# A minibinder against an XRE family regulator, side chain by side chain

The target, an XRE family transcriptional regulator from Corallococcus: MKNPDWLKRAAERSTVEPGMLGNVFGTYQVLEDCTAEALAEELGCTLDTLNLLALCRRPEGDAFIEQVKDICRRFDVTPSALVSVLRRVEVMDALDTDASNGETSRDRGPLLLAAKDRPRDGGRKP

The starting minibinder, 94 residues long: SSEKEKLIKVLEEMINLLIKSIKEAAKAGGKVPPPPLSFFMLLVGFESFYNEVKNKDISPEEIKEYLYKIAELLEEVLDEKDKKELKKIRKKIN

Here is the predicted structure of the unmutated complex.
Amino acid sequence: MKNPDWLKRAAERSTVEPGMLGNVFGTYQVLEDCTAEALAEELGCTLDTLNLLALCRRPEGDAFIEQVKDICRRFDVTPSALVSVLRRVEVMDALDTDASNGETSRDRGPLLLAAKDRPRDGGRKP
Amino acid sequence: SSEKEKLIKVLEEMINLLIKSIKEAAKAGGKVPPPPLSFFMLLVGFESFYNEVKNKDISPEEIKEYLYKIAELLEEVLDEKDKKELKKIRKKIN
């Protein structure tokens, strides 16, 4: 009766594929403790559109701006909204890389969990 | 039914066309800019739909609706030569 969930399943699969927007969205949802529906609202799109976006390659490198514009034109998404999500995840990817490569005994896992609580972030902005 | 079997064959042709396009992109070695939609993720999705159609009692009308949507997605990623082949396949939907 309803549409088969193949699109949703593919989008879920993309969350574990490095280099896909679905990986970015999965990371973002963990960081912000938000649902896919809330993320779709932030991007100004439907959940179906979010699932299609998840199947896109992550914008990167010298072509970043071009790739963002191309995605946003095709899917009618505001470029600034998508860039905001990408930048937030890019910062956390950099922090995770440092933690993994540091070989220090210091594990930053609890810090990432604290950032996950940011719905109450009125005093933690800086 | 015979109509469902025909539509399953159309879906198979679309999946095979996508696989052909993936092989062509691999031979190009990255010299052709990739489209935003990932060929791999589309293949994952289309094969999931294929298994669903074969395992569930989905009406031919619903299958047609999804085949038209799949064709639109393929137009986003296929080159001009393969788009011409896609047009021939799409006419088989009805």

At one end of the site, a binder loop runs along the target's Leu55, Cys56 and Arg57, beside a helix carrying Asp70, Ile71, Arg74 and Phe75. At the other, binder helices 2 and 3 meet the target helix bearing Trp6, Arg9 and Arg13. All structures and outcomes here are computed rather than measured, and real binding may differ.

Each candidate changes the baseline, meaning the best binder so far, and its changes are carried forward only if it becomes the new baseline.

## The binder loop and the helices nearby

The leucine 37 to valine variant is predicted to leave the binder less able to bind the target. In the baseline, this loop leucine rests against the target's Leu55, Cys56 and Phe75, but the variant cannot be placed reliably. Valine is also hydrophobic, so its shorter reach or its branching near the backbone may be the problem.

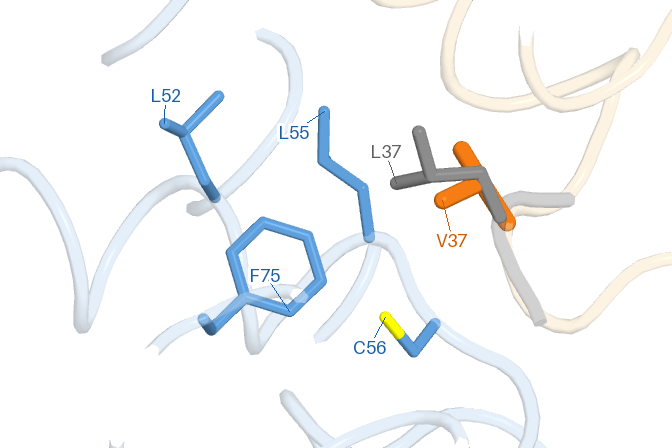
Leucine 37 to valine, with the old side chain in gray, the new one in orange, and target Leu52, Leu55, Cys56 and Phe75 in blue. The close-ups each come from a single predicted structure, whose polar contacts are dashed; only those that persist from model to model count as bonds in the text.

Owing to the change of methionine 41 to arginine, the complex is expected to weaken. From helix 2, methionine nestles among the target's Arg13, Ser14, Met20 and Leu55. The variant has no dependable structure with the target, plausibly because it puts a positive charge in a partly greasy hollow beside another arginine.

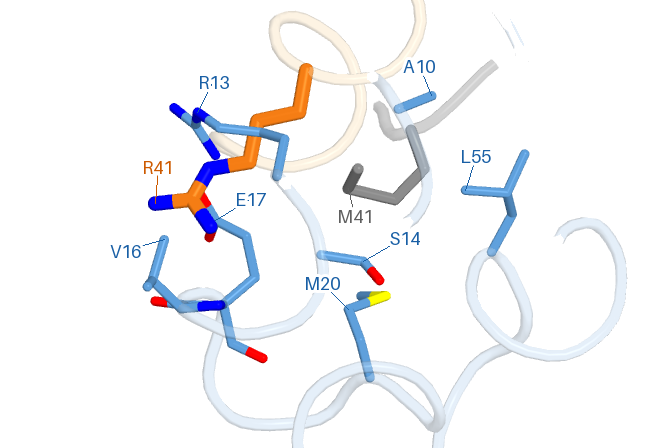
Methionine 41 to arginine, overlaid on the baseline's pose, with target Arg13, Ser14, Met20 and Leu55.

Changing proline 35 to isoleucine produces looser predicted binding than the baseline. The proline only grazes the target's Arg57, so contacts do little to explain why the variant's placement becomes uncertain. Proline's ring restricts the backbone and may hold this loop in shape.

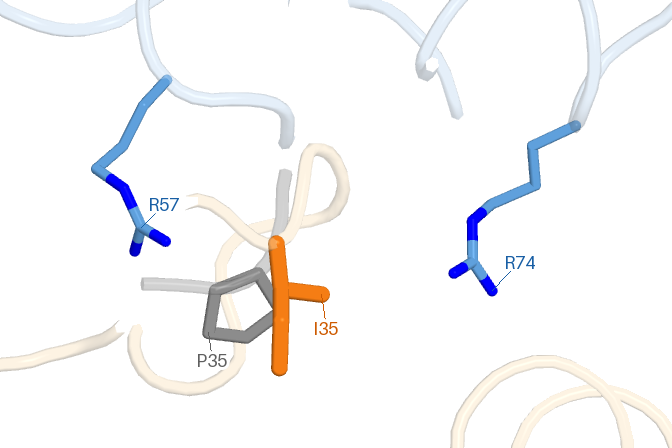
Proline 35 to isoleucine, with target Arg57 and Arg74.

The glutamate 76 to phenylalanine variant is expected to be less able to bind. On helix 3, glutamate forms a salt bridge with the target's Arg74. An uncharged ring cannot keep that pairing, which may be why no clear binding arrangement emerges.

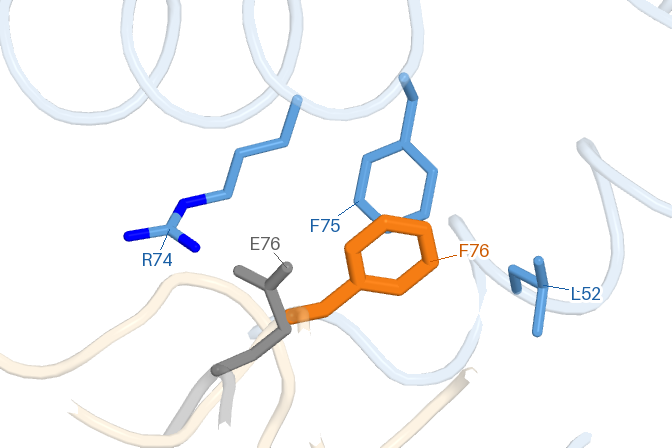
Glutamate 76 to phenylalanine, with target Leu52, Arg74 and Phe75.

## Along the target's N-terminal segment

With glutamate 52 changed to aspartate, the modelled complex strengthens greatly, and this becomes the baseline. Both acids reach from helix 2 to form a salt bridge with the target's Arg9. The binder's Ser38, Val44 and Ser48 gain contact with target Arg57, Ala10 and Trp6 respectively, while binder Pro36 leaves target Arg74. Keeping the bridge with a shorter side chain may draw the helix closer.

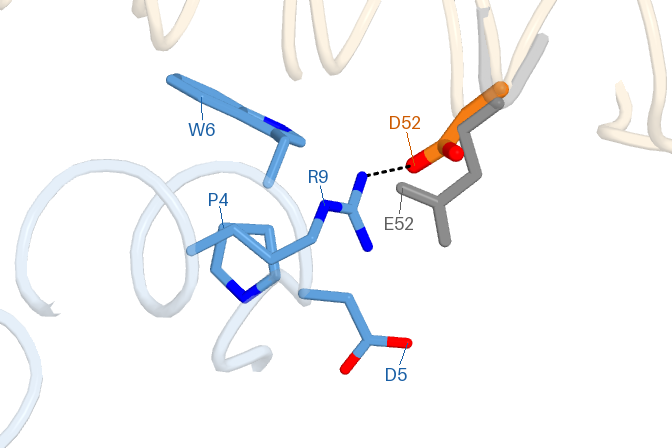
Glutamate 52 to aspartate, with target Pro4, Asp5, Trp6 and Arg9.

Compared with this baseline, glutamate 62 to tyrosine gives looser computed binding. On helix 3, glutamate just brushes the target's Lys2, whereas tyrosine leans on Asn3. Binder Pro36 regains target Arg74, but binder Val44, Ser48 and Tyr66 part from target Ala10, Trp6 and Pro4. Accommodating a ring at the edge seems to cost packing further in.

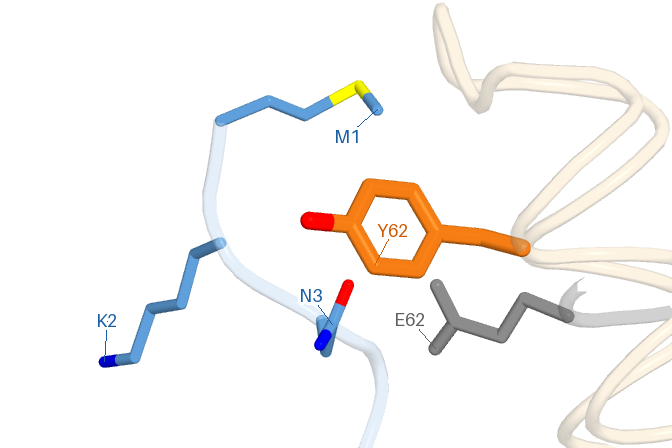
Glutamate 62 to tyrosine, with target Met1, Lys2 and Asn3.

## The patch around the target's Leu55

The leucine 37 to histidine variant is predicted to leave the binder far less able to bind. Leucine touches the target's Leu55, Cys56 and Phe75, and its backbone hydrogen-bonds to Arg57. Histidine yields no trustworthy complex; its flat, polar ring is probably a poor match for this hydrophobic patch.

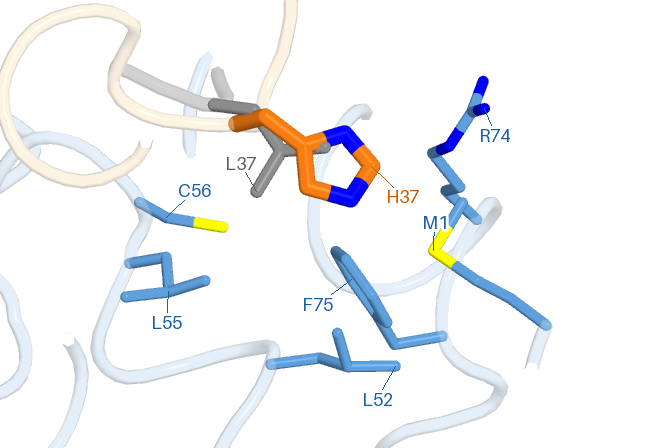
Leucine 37 to histidine, with target Leu52, Leu55, Cys56 and Phe75.

Owing to the change of leucine 37 to proline, the complex is expected to weaken sharply. None of leucine's contacts can be confirmed, because the binder's position is now uncertain. Proline offers less hydrophobic reach and lacks a backbone amide hydrogen, so it may disturb both the packing and the loop's geometry.

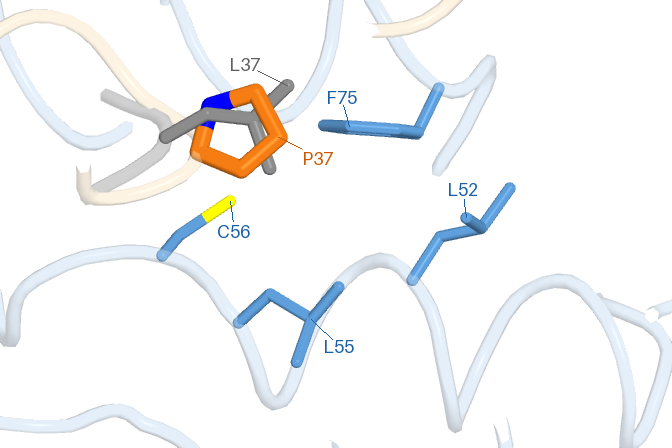
Leucine 37 to proline, with target Leu52, Leu55, Cys56 and Phe75.

## From the target's Trp6 across to the loop

Changing tyrosine 66 to asparagine produces much tighter predicted binding and sets a new baseline. On helix 3, tyrosine lies against the target's Pro4, while asparagine hydrogen-bonds to Trp6. Binder Lys69 and Leu73 settle onto target Pro4 and Trp6, although binder Ser38 and Ser48 let go of target Arg57 and Trp6. The small amide appears to supply a polar partner for the tryptophan while letting its own helix approach.

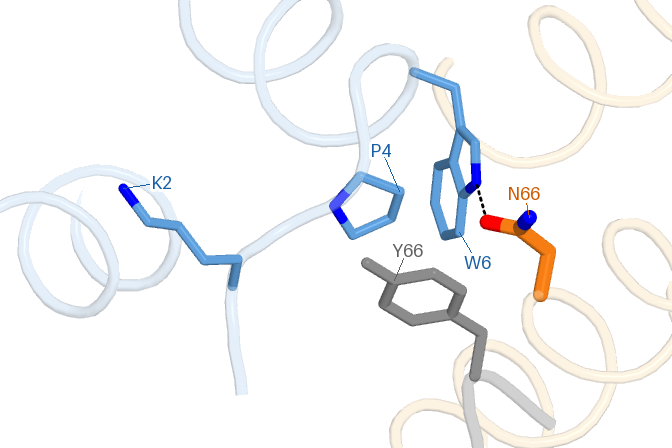
Tyrosine 66 to asparagine, with target Lys2, Pro4 and Trp6.

A candidate combining leucine 37 to tryptophan, serine 48 to aspartate, phenylalanine 49 to isoleucine and lysine 69 to leucine is expected to be far less able to bind. Position 37 keeps target Phe75, trades Leu55 for Leu52 and adds a backbone hydrogen bond to Arg57. On helix 2, position 48 turns its hydrogen bond with target Arg9 into a salt bridge and touches Trp6, which position 49 still contacts.

Position 69 keeps target Pro4 but loses Trp6. Binder Leu73 and Val44 also leave target Trp6 and Arg13, while binder Pro36 gains target Arg74. Given the earlier variants at 37, the bulky tryptophan is a reasonable suspect, but no single change is isolated.

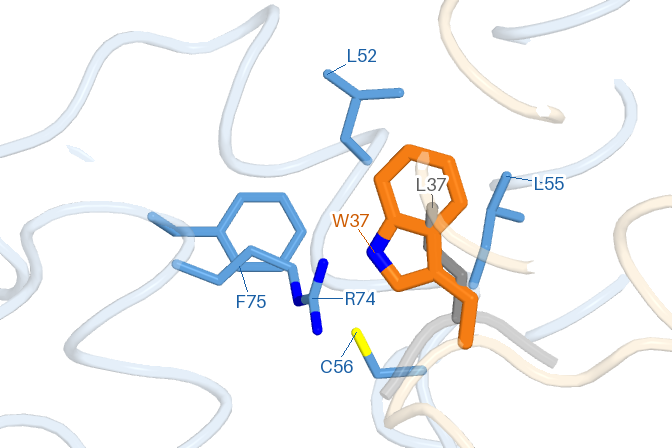
Leucine 37 to tryptophan, with target Leu52, Leu55, Arg74 and Phe75.

When phenylalanine 46 changes to tryptophan, the modelled complex weakens. Either ring on helix 2 sits against the target's Trp6, and binder Pro36 and Met41 even gain contact with target Arg74 and Ala10. The contacts do not explain this result.

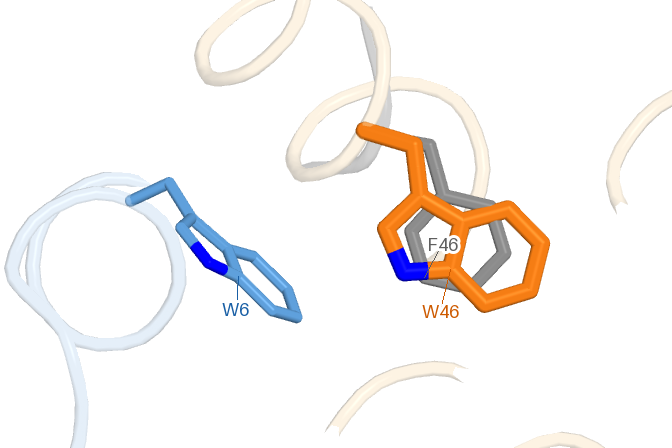
Phenylalanine 46 to tryptophan, with target Trp6.

Together, proline 36 to lysine, leucine 37 to alanine, lysine 69 to asparagine and leucine 73 to threonine produce far looser computed binding than the baseline. There, binder Pro36 covers target Asp70 and Ile71, binder Leu37 covers target Leu55 and Phe75, and binder Lys69 and Leu73 both touch target Trp6. The variant finds no reliable placement. Removing nonpolar packing at both ends of the site is a likely cause, though each change's share is unknown.

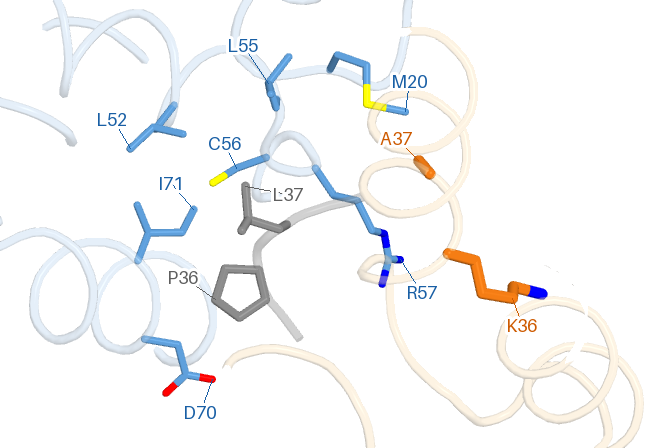
Proline 36 to lysine and leucine 37 to alanine, overlaid on the baseline's pose, with target Leu55, Arg57, Asp70 and Ile71.

The variant carrying serine 38 to leucine, phenylalanine 46 to isoleucine, serine 48 to tyrosine and phenylalanine 49 to tyrosine is predicted to be much less able to bind. In the baseline, binder Ser38 touches target Met20 and shares a backbone hydrogen bond with Leu55. Binder Ser48 hydrogen-bonds to target Arg9, and both phenylalanines meet target Trp6. The new arrangement is unresolved; enlarging both serines while altering the aromatic cluster may spoil the fit, but these effects cannot be separated.

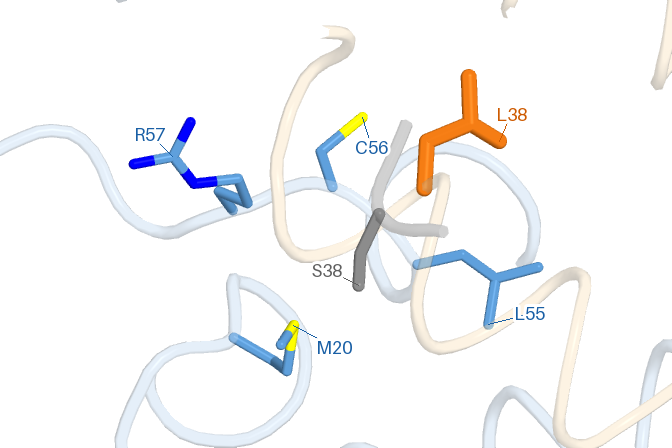
Serine 38 to leucine, overlaid on the baseline's pose, with target Met20, Leu55, Cys56 and Arg57.

Owing to the combination of proline 36 to isoleucine, phenylalanine 39 to arginine, lysine 69 to leucine and arginine 90 to lysine, the complex is expected to strengthen, and all four enter the baseline. Binder Ile36 keeps proline's backbone hydrogen bond with target Arg57 and its packing against Asp70 and Ile71, and also reaches Arg74. Binder Leu69 adds target Met1 to Pro4 and Trp6.

Positions 39 and 90, on helices 2 and 4, make no lasting target contact before or after. Binder Leu37 and Leu73 lose target Phe75 and Trp6. Broader packing at 36 and 69 could outweigh those losses, but the credit belongs to the group.

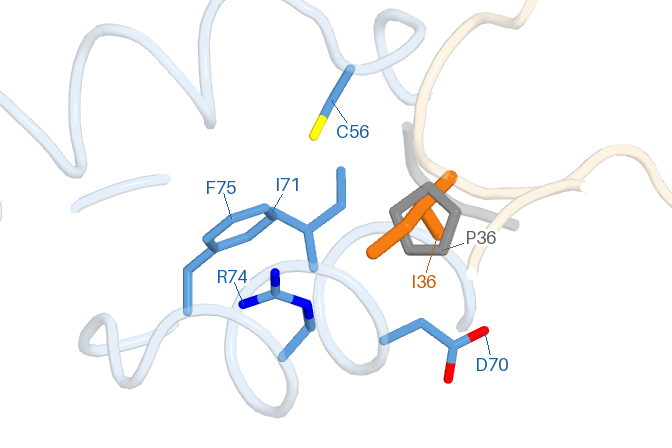
Proline 36 to isoleucine, with target Cys56, Asp70, Ile71 and Arg74.

## The flanks of the binder loop

Returning arginine 39 to phenylalanine gives predicted binding roughly equivalent to the baseline, so arginine stays. Neither residue holds a steady contact with the target, though binder Met41 gains target Ala10. This suggests that position 39 contributes little to the preceding improvement.

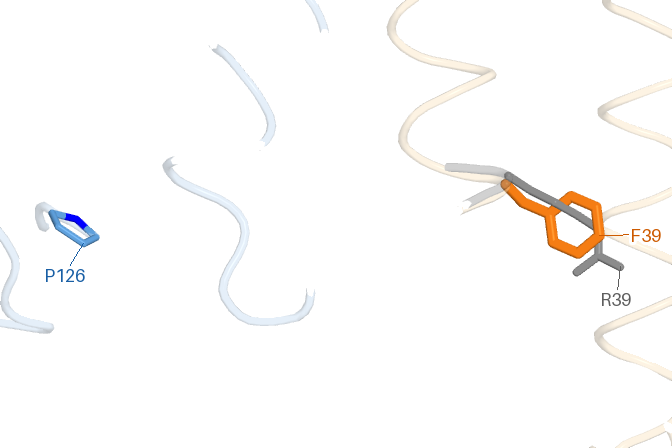
Arginine 39 to phenylalanine, with target Pro126.

The proline 34 to glutamine variant is expected to leave the binder about as able to bind, and the baseline stands. Both residues lie against the target's Arg57, so this loop contact apparently does not require a proline ring.

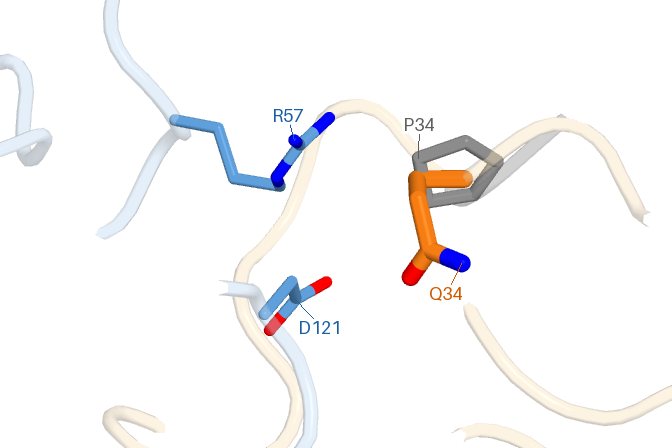
Proline 34 to glutamine, with target Arg57 and Asp121.

## Where the helices meet

With glycine 45 changed to tryptophan, the modelled complex weakens severely. The glycine, on helix 2, only skims the target's Trp6 and Ala10, yet the variant has no credible placement. Having no side chain probably lets the helices approach closely, leaving too little room for an indole ring.

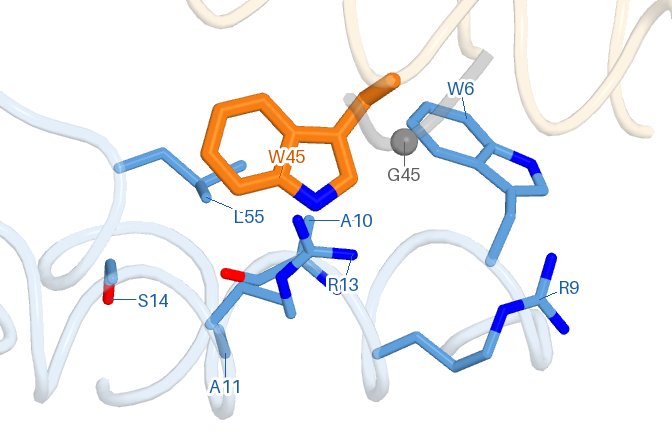
Glycine 45 to tryptophan, with target Trp6, Arg9, Ala10 and Arg13.

Compared with the baseline, isoleucine 70 to valine produces about the same computed binding, and isoleucine is retained. Both side chains reach from helix 3 to the target's Trp6, so the extra carbon seems dispensable.

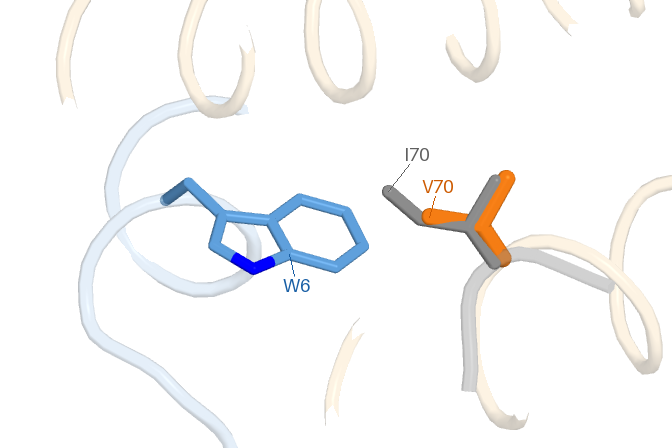
Isoleucine 70 to valine, with target Trp6.

## The whole interface

The best design overall carries Ile36, Arg39, Asp52, Asn66, Leu69 and Lys90. It is predicted to bind far better than the start, with a confidently modelled interface.

Its sequence: SSEKEKLIKVLEEMINLLIKSIKEAAKAGGKVPPPILSRFMLLVGFESFYNDVKNKDISPEEIKENLYLIAELLEEVLDEKDKKELKKIKKKIN

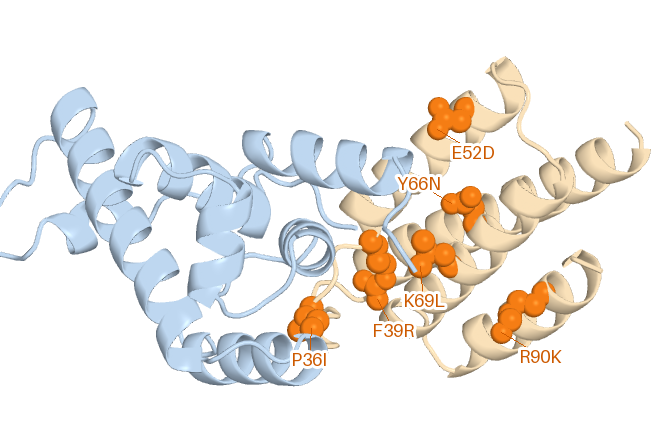
The final complex, with the target in pale blue, the binder in pale orange, and side chains that differ from the start as orange spheres.

In the binder loop, the predictions favor backbone hydrogen bonds from positions 36 and 38 to the target's Arg57 and Leu55, with proline at 35 and leucine at 37. Isoleucine at 36 and leucine at 69 fit well, though their support comes only from a combined change. Methionine at 41 suits the hollow by the target's Met20 and Leu55.

Around the target's Trp6, they favor a small hydrogen-bonding amide at 66 amid hydrophobic packing from 46, 49, 69 and 70. The target's Arg9 and Arg74 each call for an acid: aspartate rather than glutamate at 52, and glutamate at 76. Binder positions 34, 39 and 70 tolerate the alternatives tried.

The predictions argue against bulk at 45, positive charge at 41, a larger ring at 46, aromatic replacements at 62 or 76, and every substitute tried for leucine at 37. In these models, the target wants side chains of the right length and chemistry, and extra size alone is no advantage.